The target is a bacterial DUF4325 domain-containing protein.

Target sequence: MDEVKKSVYQIVGNPVCVEADDGMKVYAVLKEFLDHNQTVSLSFLNVEMLTSAFLNTAIGLLYKDYPEEIIKRYVKLEDMQPTDAELLKRVVNTAKLYYKDPERMKKSVKAILGEE

Starting nanobody, numbered sequentially along the chain: QVQLVESGGGLVQAGGSLRLSCAASGSTRGINLMGWYRQAPGKQRELVAVILAGFGPFYADSVEGRSTISSDNAKNTVYLQLSSLKPEDTAVYYCNARTDGFDPETGAGDYWGQGTQVTVSS

Here is the predicted structure of the unmutated complex.
């Protein structure tokens, strides 16, 4: 079954993907595929800047609404720079804590201060 | 480089309310967390409330139900509304911002304001 390709650049209309509200546009597209059990390939080609604020909604919010195995089965990511892929890994880990394990999230925020 | 400017501190009677503001400027695009910590004399600095960009607010147990954190993203500003204040809320309140470059071992990507005094009289 052929996968459908979607472009972050075309969805957002801007190579600078830094706003949470623009990430919501990507989330809405991905939600449509997930709700219909359809595979989508999301390309980051021509995206010049990414932040966690954008990715927290674009991808991270999926972890509130869908099981991880469903997200991994249907959403494929392509054309990410290595540094952006590493940022996404941190975004996904934070989303799992924020939505699924608030007590562990609280400890994580406190530990980041690094104070003894 | 991120610069943080707090305002809104002061003296307030127990049971009263205050609204703290923190405006961020400089390289603000990478900010993923903004919020408030506080430090009372002789005590460790403690979390009060933060907003994680794209996710939402997160409150310390000590202020849950008595505080509201909000943001105005157009102004890169966060607000902390404190209500039902108690003398134990007396502290210097510090604005904090963290960026995508944050490293807890080196302190990179972690920015602090100068602090604003909140004093709650009995």
């Amino acid at each position: 079954m052929d996968e459908v390709k979607k472009s972050v650049y075309q969805i957002v209309g801007n190579p600078v993907c830094v706003e949470a509200d623009d990430g919501m546009k990507v989330y809405a597209v991905l939600k449509e595929f997930l709700d219909h059990n359809q595979t989508v390939s999301l390309s980051f080609l021509n995206v010049e800047m990414l932040t966690s604020a954008f990715l927290n909604t674009a991808i991270g919010l999926l972890y509130k609404d869908y099981p991880e195995e469903i997200i991994k089965r249907y959403v494929k990511l392509e054309d990410m720079q290595p540094t952006d892929a590493e940022l996404l890994k941190r975004v996904v880990n934070t989303a799992k804590l924020y939505y699924k394990d608030p007590e562990r999230m609280k400890k994580s925020v406190k530990a980041i201060l690094g104070e003894e | 480089q991120v610069q943080l400017v707090e305002s809104g501190g002061g003296l307030v009677q127990a049971g009263g309310s205050l609204r703290l503001s923190c405006a961020a400027s400089g390289s603000t695009r990478g900010i993923n967390l903004m919020g408030w910590y506080r430090q009372a004399p002789g005590k460790q600095r403690e979390l009060v409330a933060v907003i994680l960009a794209g996710f939402g607010p997160f409150y310390a147990d000590s202020v849950e139900g008595r505080s509201t954190i909000s943001s105005d993203n157009a102004k890169n500003t966060v607000y902390l509304q404190l209500s039902s204040l108690k003398p134990e809320d007396t502290a210097v309140y510090y604005c904090n911002a963290r960026t995508d470059g944050f490293d807890p071992e080196t302190g990179a990507g972690d920015y602090w304001g100068q602090g604003t005094q909140v004093t709650v009289s009995s």

Nothing here is measured in a laboratory: structures and outcomes alike are computed predictions.

## Variant 1: R98I

R98I is likely a major setback for binding. Binder R98, in CDR3, only grazes target I112 and L113, yet with isoleucine the complex cannot be modeled reliably. So light a contact does not explain the loss, though the long, charged side chain may help organize its own loop. The starting sequence remains the working design.

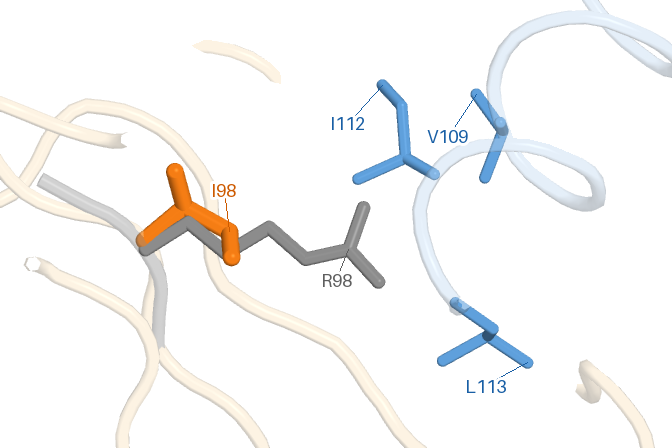
R98I laid onto the earlier pose near target V109, I112 and L113, with the old side chain gray, the new one orange and target residues blue. These views use one predicted model apiece and draw its polar contacts as dashes; the discussion ignores those that don't recur across predictions.

## Variant 2: F58S

Looking at F58S, the predicted binding verdict is strongly unfavorable. Binder F58, in CDR2, rests against M105 and K106 on a target helix. An aromatic ring suits both methionine and the hydrocarbon stem of lysine, whereas a small, polar serine would probably leave them uncovered. No dependable pose emerges, and F58 stays.

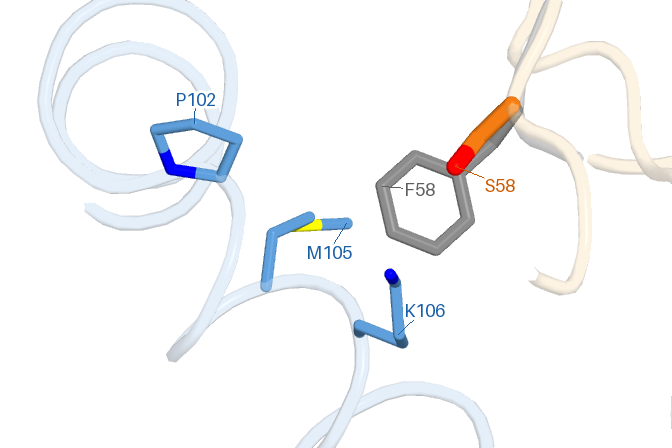
F58S laid onto the earlier pose beside target P102, M105 and K106.

## Variant 3: N32H/F55Q

Versus the working design, N32H/F55Q is predicted to bind far worse. Binder N32, in CDR1, just brushes target S52, while F55, in CDR2, nestles among target N56, G60, T94, A95, Y98 and Y99. The variant has no well-defined placement. Glutamine's polar amide may suit this partly hydrophobic pocket poorly, but its effect cannot be separated from that of the histidine. Neither is kept.

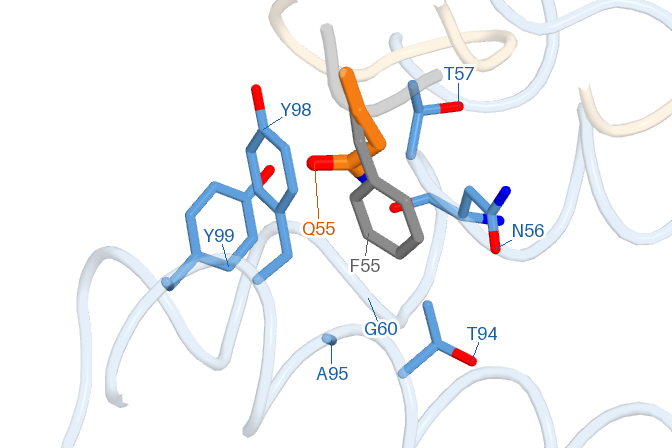
F55Q laid onto the earlier pose among target N56, T94, A95, Y98 and Y99.

## Variant 4: P57L

The substitution modeled here is P57L, and it appears to impair binding severely. Binder P57, in CDR2, makes a backbone hydrogen bond to target Y98. Leucine has backbone atoms to offer too, yet gives no trustworthy pose. Proline restricts backbone rotation, so it may be holding the loop in the shape this bond requires. P57 is retained.

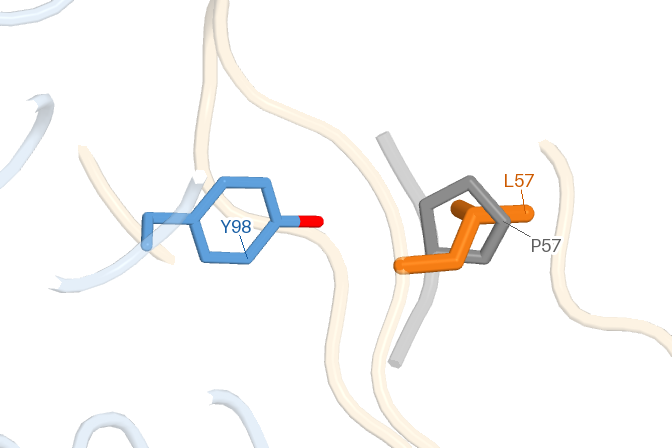
P57L next to target Y98.

## Variant 5: F55Y/D100E

F55Y/D100E is predicted to weaken binding sharply. Binder D100, in CDR3, hydrogen-bonds to both the side chain and backbone of target S52, lies against S52 and L87, and makes a backbone hydrogen bond to target R90. Glutamate keeps the charge but may overreach this arrangement, while tyrosine adds a hydroxyl that could crowd the pocket around binder position 55. Either might account for the uncertain pose, and both are discarded.

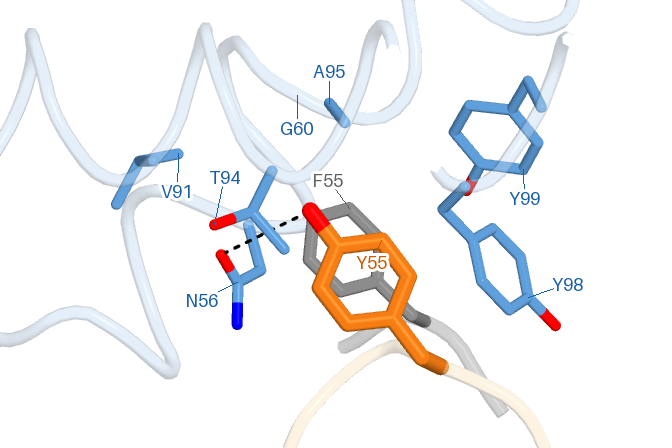
F55Y among target N56, G60, V91, T94, A95, Y98 and Y99.

## Variant 6: F55M

The predicted interaction between the target and the F55M variant benefits. Methionine keeps the ring's contacts with target N56, T94, A95, Y98 and Y99, giving up only G60. Elsewhere, binder framework residue Y37 gains a hydrogen bond to target E115. A slim, flexible, nonpolar chain may fit the pocket more comfortably than a rigid ring, letting the rest of the binder settle. F55M enters the working design.

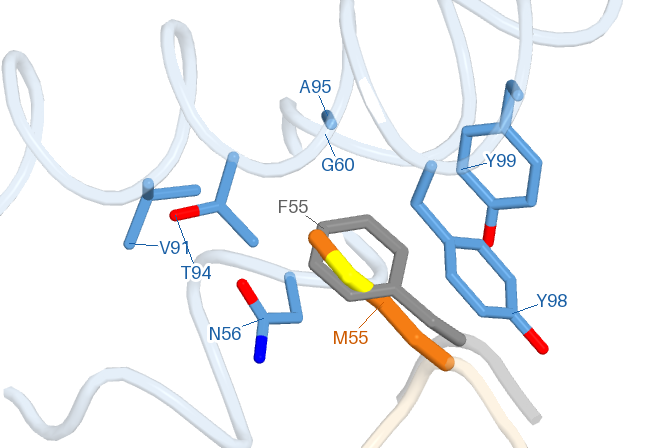
F55M among target N56, G60, V91, T94, A95, Y98 and Y99.

## Variant 7: F58N

F58N is likely a serious setback for binding. Binder F58 now covers target M105, K106 and V109, but asparagine instead touches and hydrogen-bonds to target Y98, and the pose shifts. Binder N32 gains a hydrogen bond to target N56, and binder M55 trades target T94 for L61, while binder Y37 loses target E115. Together with F58S, this suggests that position 58 needs nonpolar bulk, for which new hydrogen bonds do not compensate. F58 stays.

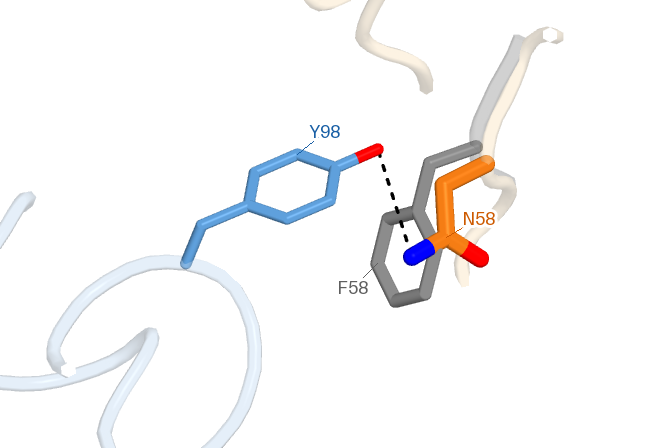
F58N near target Y98, with the old binder laid onto the new pose.

## Variant 8: R29S

Looking at R29S, the computed binding verdict is heavily unfavorable. Binder R29, in CDR1, leans on M49 in a target loop, a nonpolar contact that arginine's long stem can supply. With serine, the binder's position becomes uncertain. So small a side chain may alter how CDR1 sits, although the contacts alone do not establish the cause. The working design keeps R29.

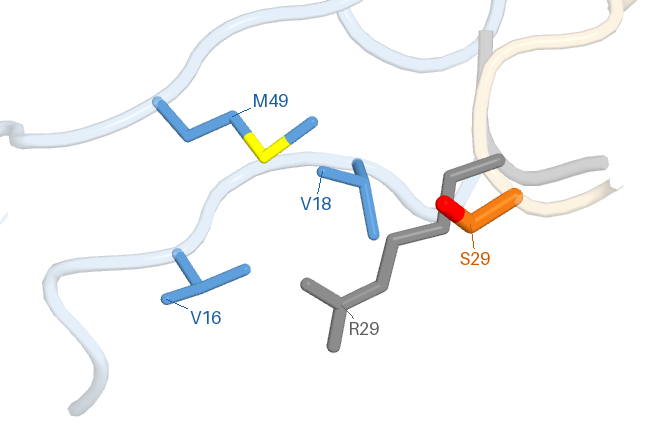
R29S laid onto the earlier pose beside target V16, V18 and M49.

## Variant 9: P57I/D100E

Versus the working design, P57I/D100E is expected to bind much worse. Binder P57 bonds through its backbone to target Y98, and binder D100 engages target S52, L87 and R90, but the variant yields no reliable complex. Each change echoes an earlier loss. Removing the proline could be enough by itself, as P57L suggests, so the cost of glutamate remains unresolved. Both substitutions are dropped.

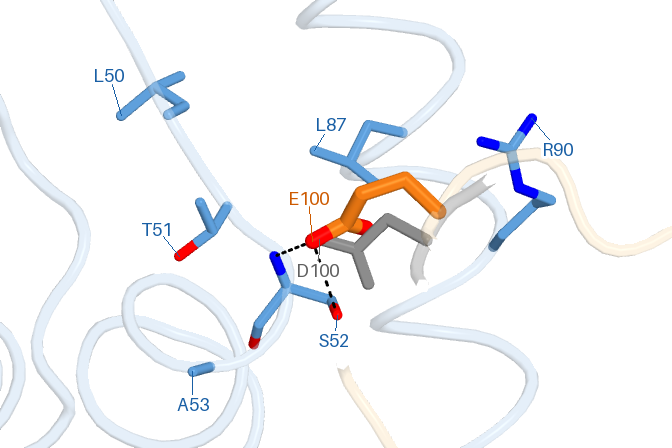
D100E beside target T51, S52, A53, L87 and R90.

## Variant 10: G56F

The model in this case carries G56F, which appears to damage binding badly. Binder G56 sits between M55 and P57 in CDR2 and makes only glancing contact with target Y98. Phenylalanine might seem a good partner for that tyrosine, but no convincing pose results. The loop may need the backbone angles that glycine allows, or simply lack room for a ring. G56 remains.

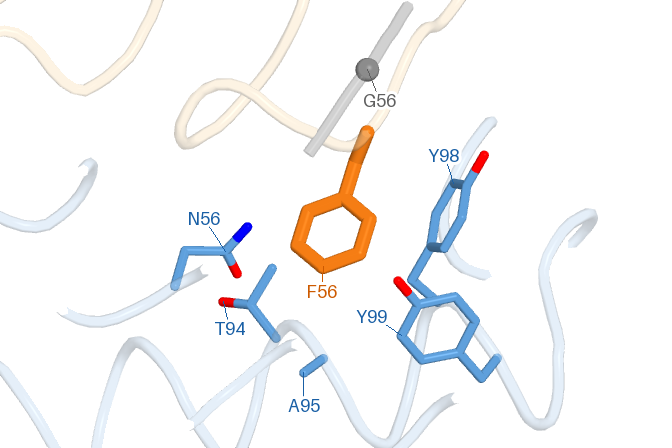
G56F near target N56, T94, A95, Y98 and Y99.

## Variant 11: N32G/F102Y

N32G/F102Y is predicted to strengthen binding. Binder G32 skims target S52 much as asparagine does. In CDR3, binder F102 lies against target G114, whereas the more polar Y102 has no persistent target contact. The contacts therefore do not explain the gain. Glycine might relax CDR1, or tyrosine might better suit an exposed position, but neither can be credited alone. Both join the working design.

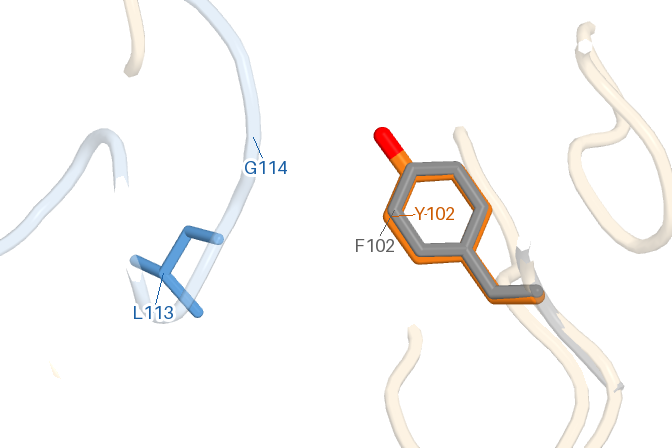
F102Y near target L113 and G114.

## Variant 12: V50N

The modeled interaction between the target and the V50N variant suffers greatly. Binder V50, in CDR2, has no lasting contact with the target, yet asparagine leaves the complex poorly defined. The effect is presumably indirect: valine is nonpolar and favors β-strand structure, so it may support the base of the loop in a way that asparagine cannot. V50 is kept.

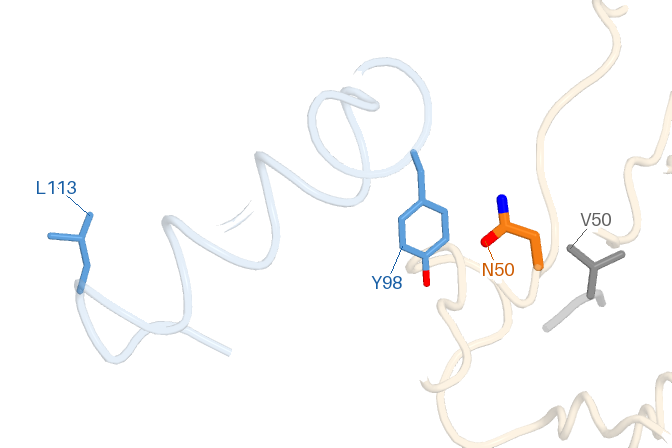
V50N with target Y98 and L113.

## Variant 13: R29F/M55F

R29F/M55F is likely a large setback for binding. Binder F29 keeps target M49 and adds V18, the restored F55 regains target G60 alongside the other pocket contacts, and binder L33 now meets target L113. More contact evidently need not mean a better prediction. The result agrees with the earlier preference for methionine at position 55, though this pair alone cannot assign the loss. The working design is unchanged.

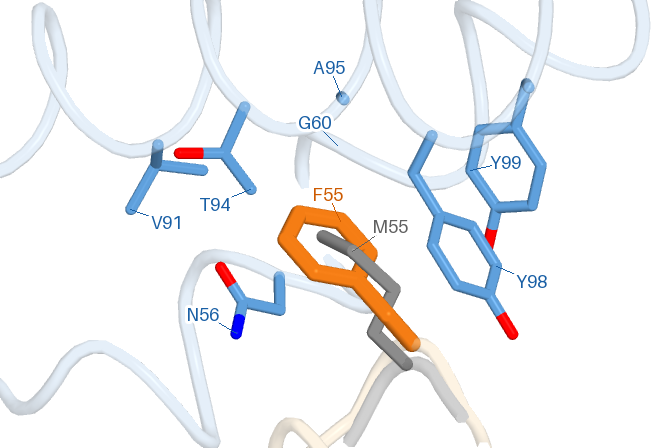
M55F among target N56, G60, V91, T94, A95, Y98 and Y99.

## Variant 14: L52I

Looking at L52I, the predicted binding verdict is favorable. Binder L52, in CDR2, presses against target Y98, while isoleucine touches target N56, T94, Y98 and M105 only lightly. The two residues are equal in size and similarly nonpolar, so shape is the probable difference. Branching closer to the backbone may steady the loop or ease its fit around target Y98. L52I is carried forward.

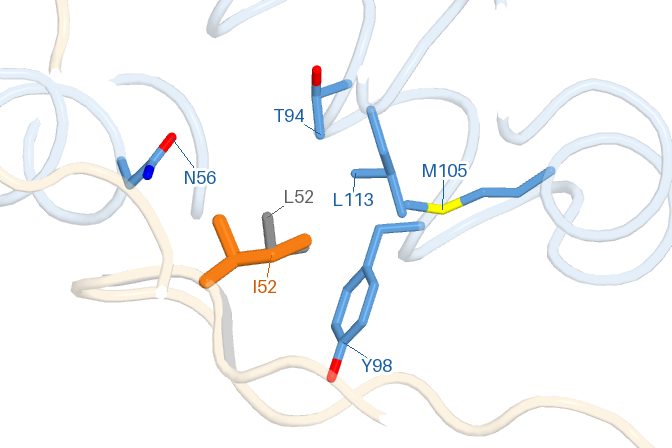
L52I near target N56, T94, Y98, M105 and L113.

## Variant 15: R29F/G101D

Versus the working design, R29F/G101D is predicted to bind about equally well. Binder R29 now rests on target V18 and M49, but F29 holds no steady contact here. Position 101, in CDR3, has none as either glycine or aspartate, which may be why a new charge is tolerated. The contact at position 29 seems dispensable in this variant, so its loss alone may not explain R29S. Neither substitution is adopted.

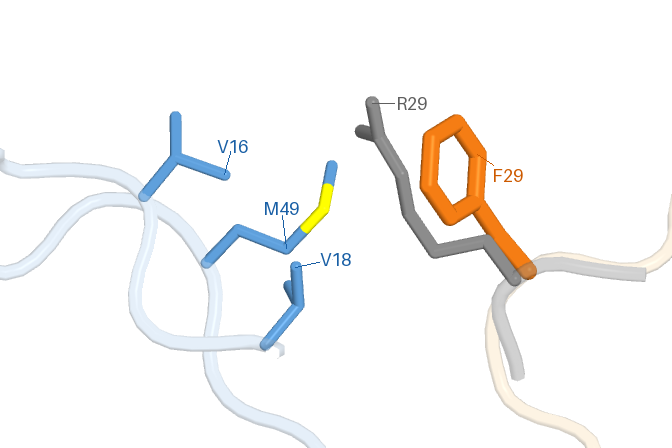
R29F near target V16, V18 and M49.

## Variant 16: R29F

Modeled on its own, R29F appears to leave binding essentially unaffected. Binder F29 covers target V18 and M49, as arginine does, and also reaches T51. Given the result with serine, bulk seems to matter more than charge here. This also points to M55F as the main liability in R29F/M55F, although that comparison predates L52I. The working design retains R29.

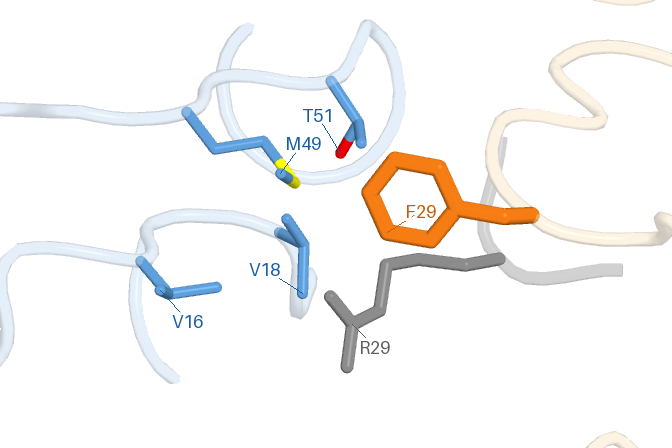
R29F beside target V16, V18, M49 and T51.

## Variant 17: G30S

G30S is predicted to leave binding about the same. In the binder's CDR1, glycine and serine both just reach target T51, and the neighboring binder R29 slips off target V18 at no apparent cost. This edge of the interface seems to have room for a small polar side chain without rewarding it. G30 stays.

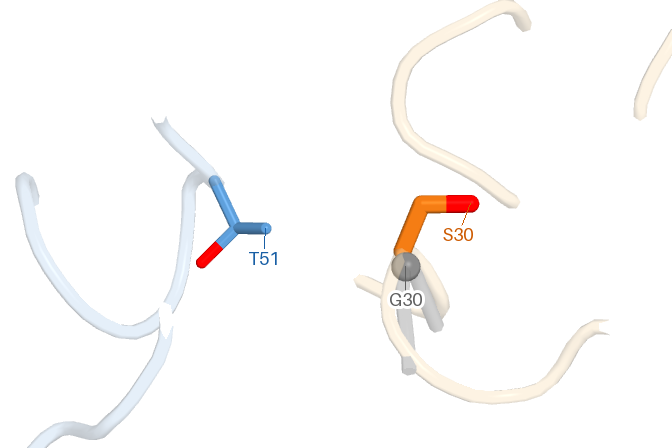
G30S next to target T51.

## Variant 18: R98N/D100L

The computed interaction between the target and the R98N/D100L variant suffers severely. Binder R98 now hydrogen-bonds to the backbone of target L113, and binder D100 sits against target T51, S52 and L87, bonding to S52 and R90. Asparagine is probably too short to replace the arginine, and leucine's side chain cannot form hydrogen bonds. No credible pose remains, and the loss cannot be divided between them. Both are set aside.

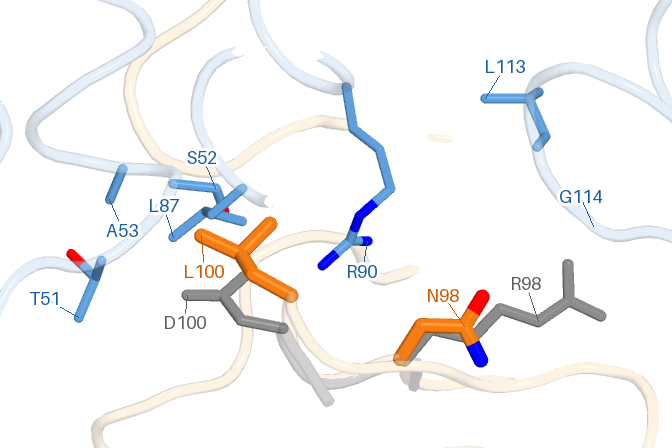
R98N/D100L laid onto the earlier pose near target T51, S52, L87, R90 and L113.

## Variant 19: G54D

G54D is likely a major setback for binding. Binder G54, in CDR2, passes close to target A20, A53, N56 and T57, touching each faintly. With aspartate, the binder cannot be placed with confidence. A charged side chain may find neither room nor a complementary charge against these helical residues, and it could also strain the loop. G54 is retained.

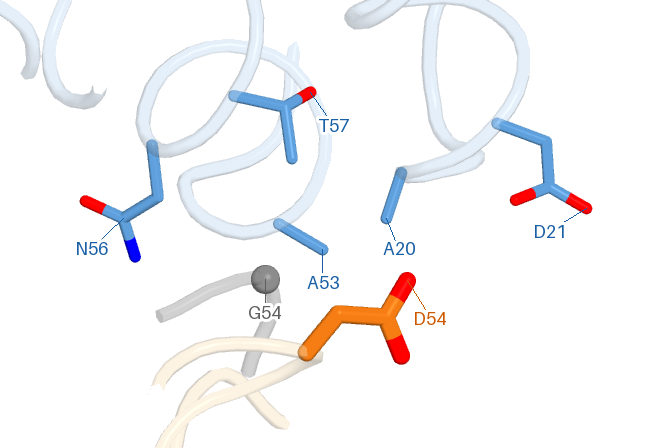
G54D laid onto the earlier pose near target A20, D21, A53, N56 and T57.

## What the predictions favor

The best design is the L52I variant, which carries N32G/L52I/F55M/F102Y relative to the start. It is predicted to bind far better than the starting nanobody, with a confidently modeled interface.

Final sequence: QVQLVESGGGLVQAGGSLRLSCAASGSTRGIGLMGWYRQAPGKQRELVAVIIAGMGPFYADSVEGRSTISSDNAKNTVYLQLSSLKPEDTAVYYCNARTDGYDPETGAGDYWGQGTQVTVSS

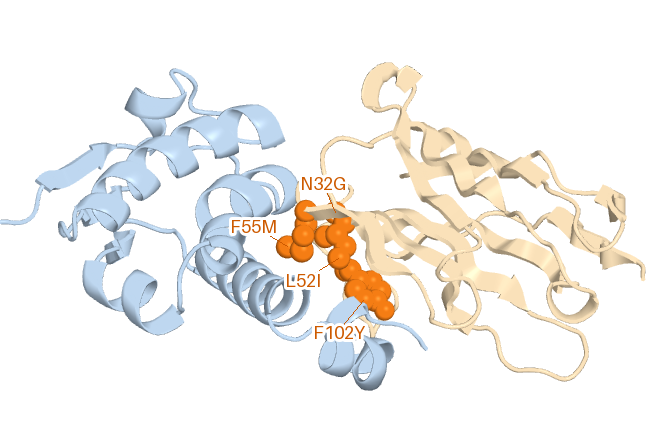
The final complex, with the target pale blue, the binder pale orange and side chains that differ from the start as orange spheres.

The predictions favor an interface built around CDR2. Flexible, nonpolar methionine is preferred to phenylalanine at binder position 55, against target N56, T94, A95, Y98 and Y99, and isoleucine to leucine at position 52. Position 58 favors a large hydrophobic side chain over target M105, K106 and V109. Binder A53 and P57 make backbone hydrogen bonds to target N56 and Y98, respectively, and V50, G54, G56 and P57 appear to sustain the loop's shape and fit.

In CDR3, the predictions support keeping the long R98, which reaches the target L113 backbone, and the short, acidic D100 at target S52 and R90, although D100 is never changed alone. Binder position 29, beside target V18 and M49, accepts a bulky arginine or phenylalanine, and G32 and Y102 are favored as a pair. Binder D61 and E64 form salt bridges with target K106, and binder Y37 and L47 touch target E115 and V109, but these positions are untested.

The changes the predictions discourage are small or polar residues at binder position 58, serine at 29, asparagine at 50, isoleucine at 98, bulk or charge in place of the CDR2 glycines, and removal of the proline at 57.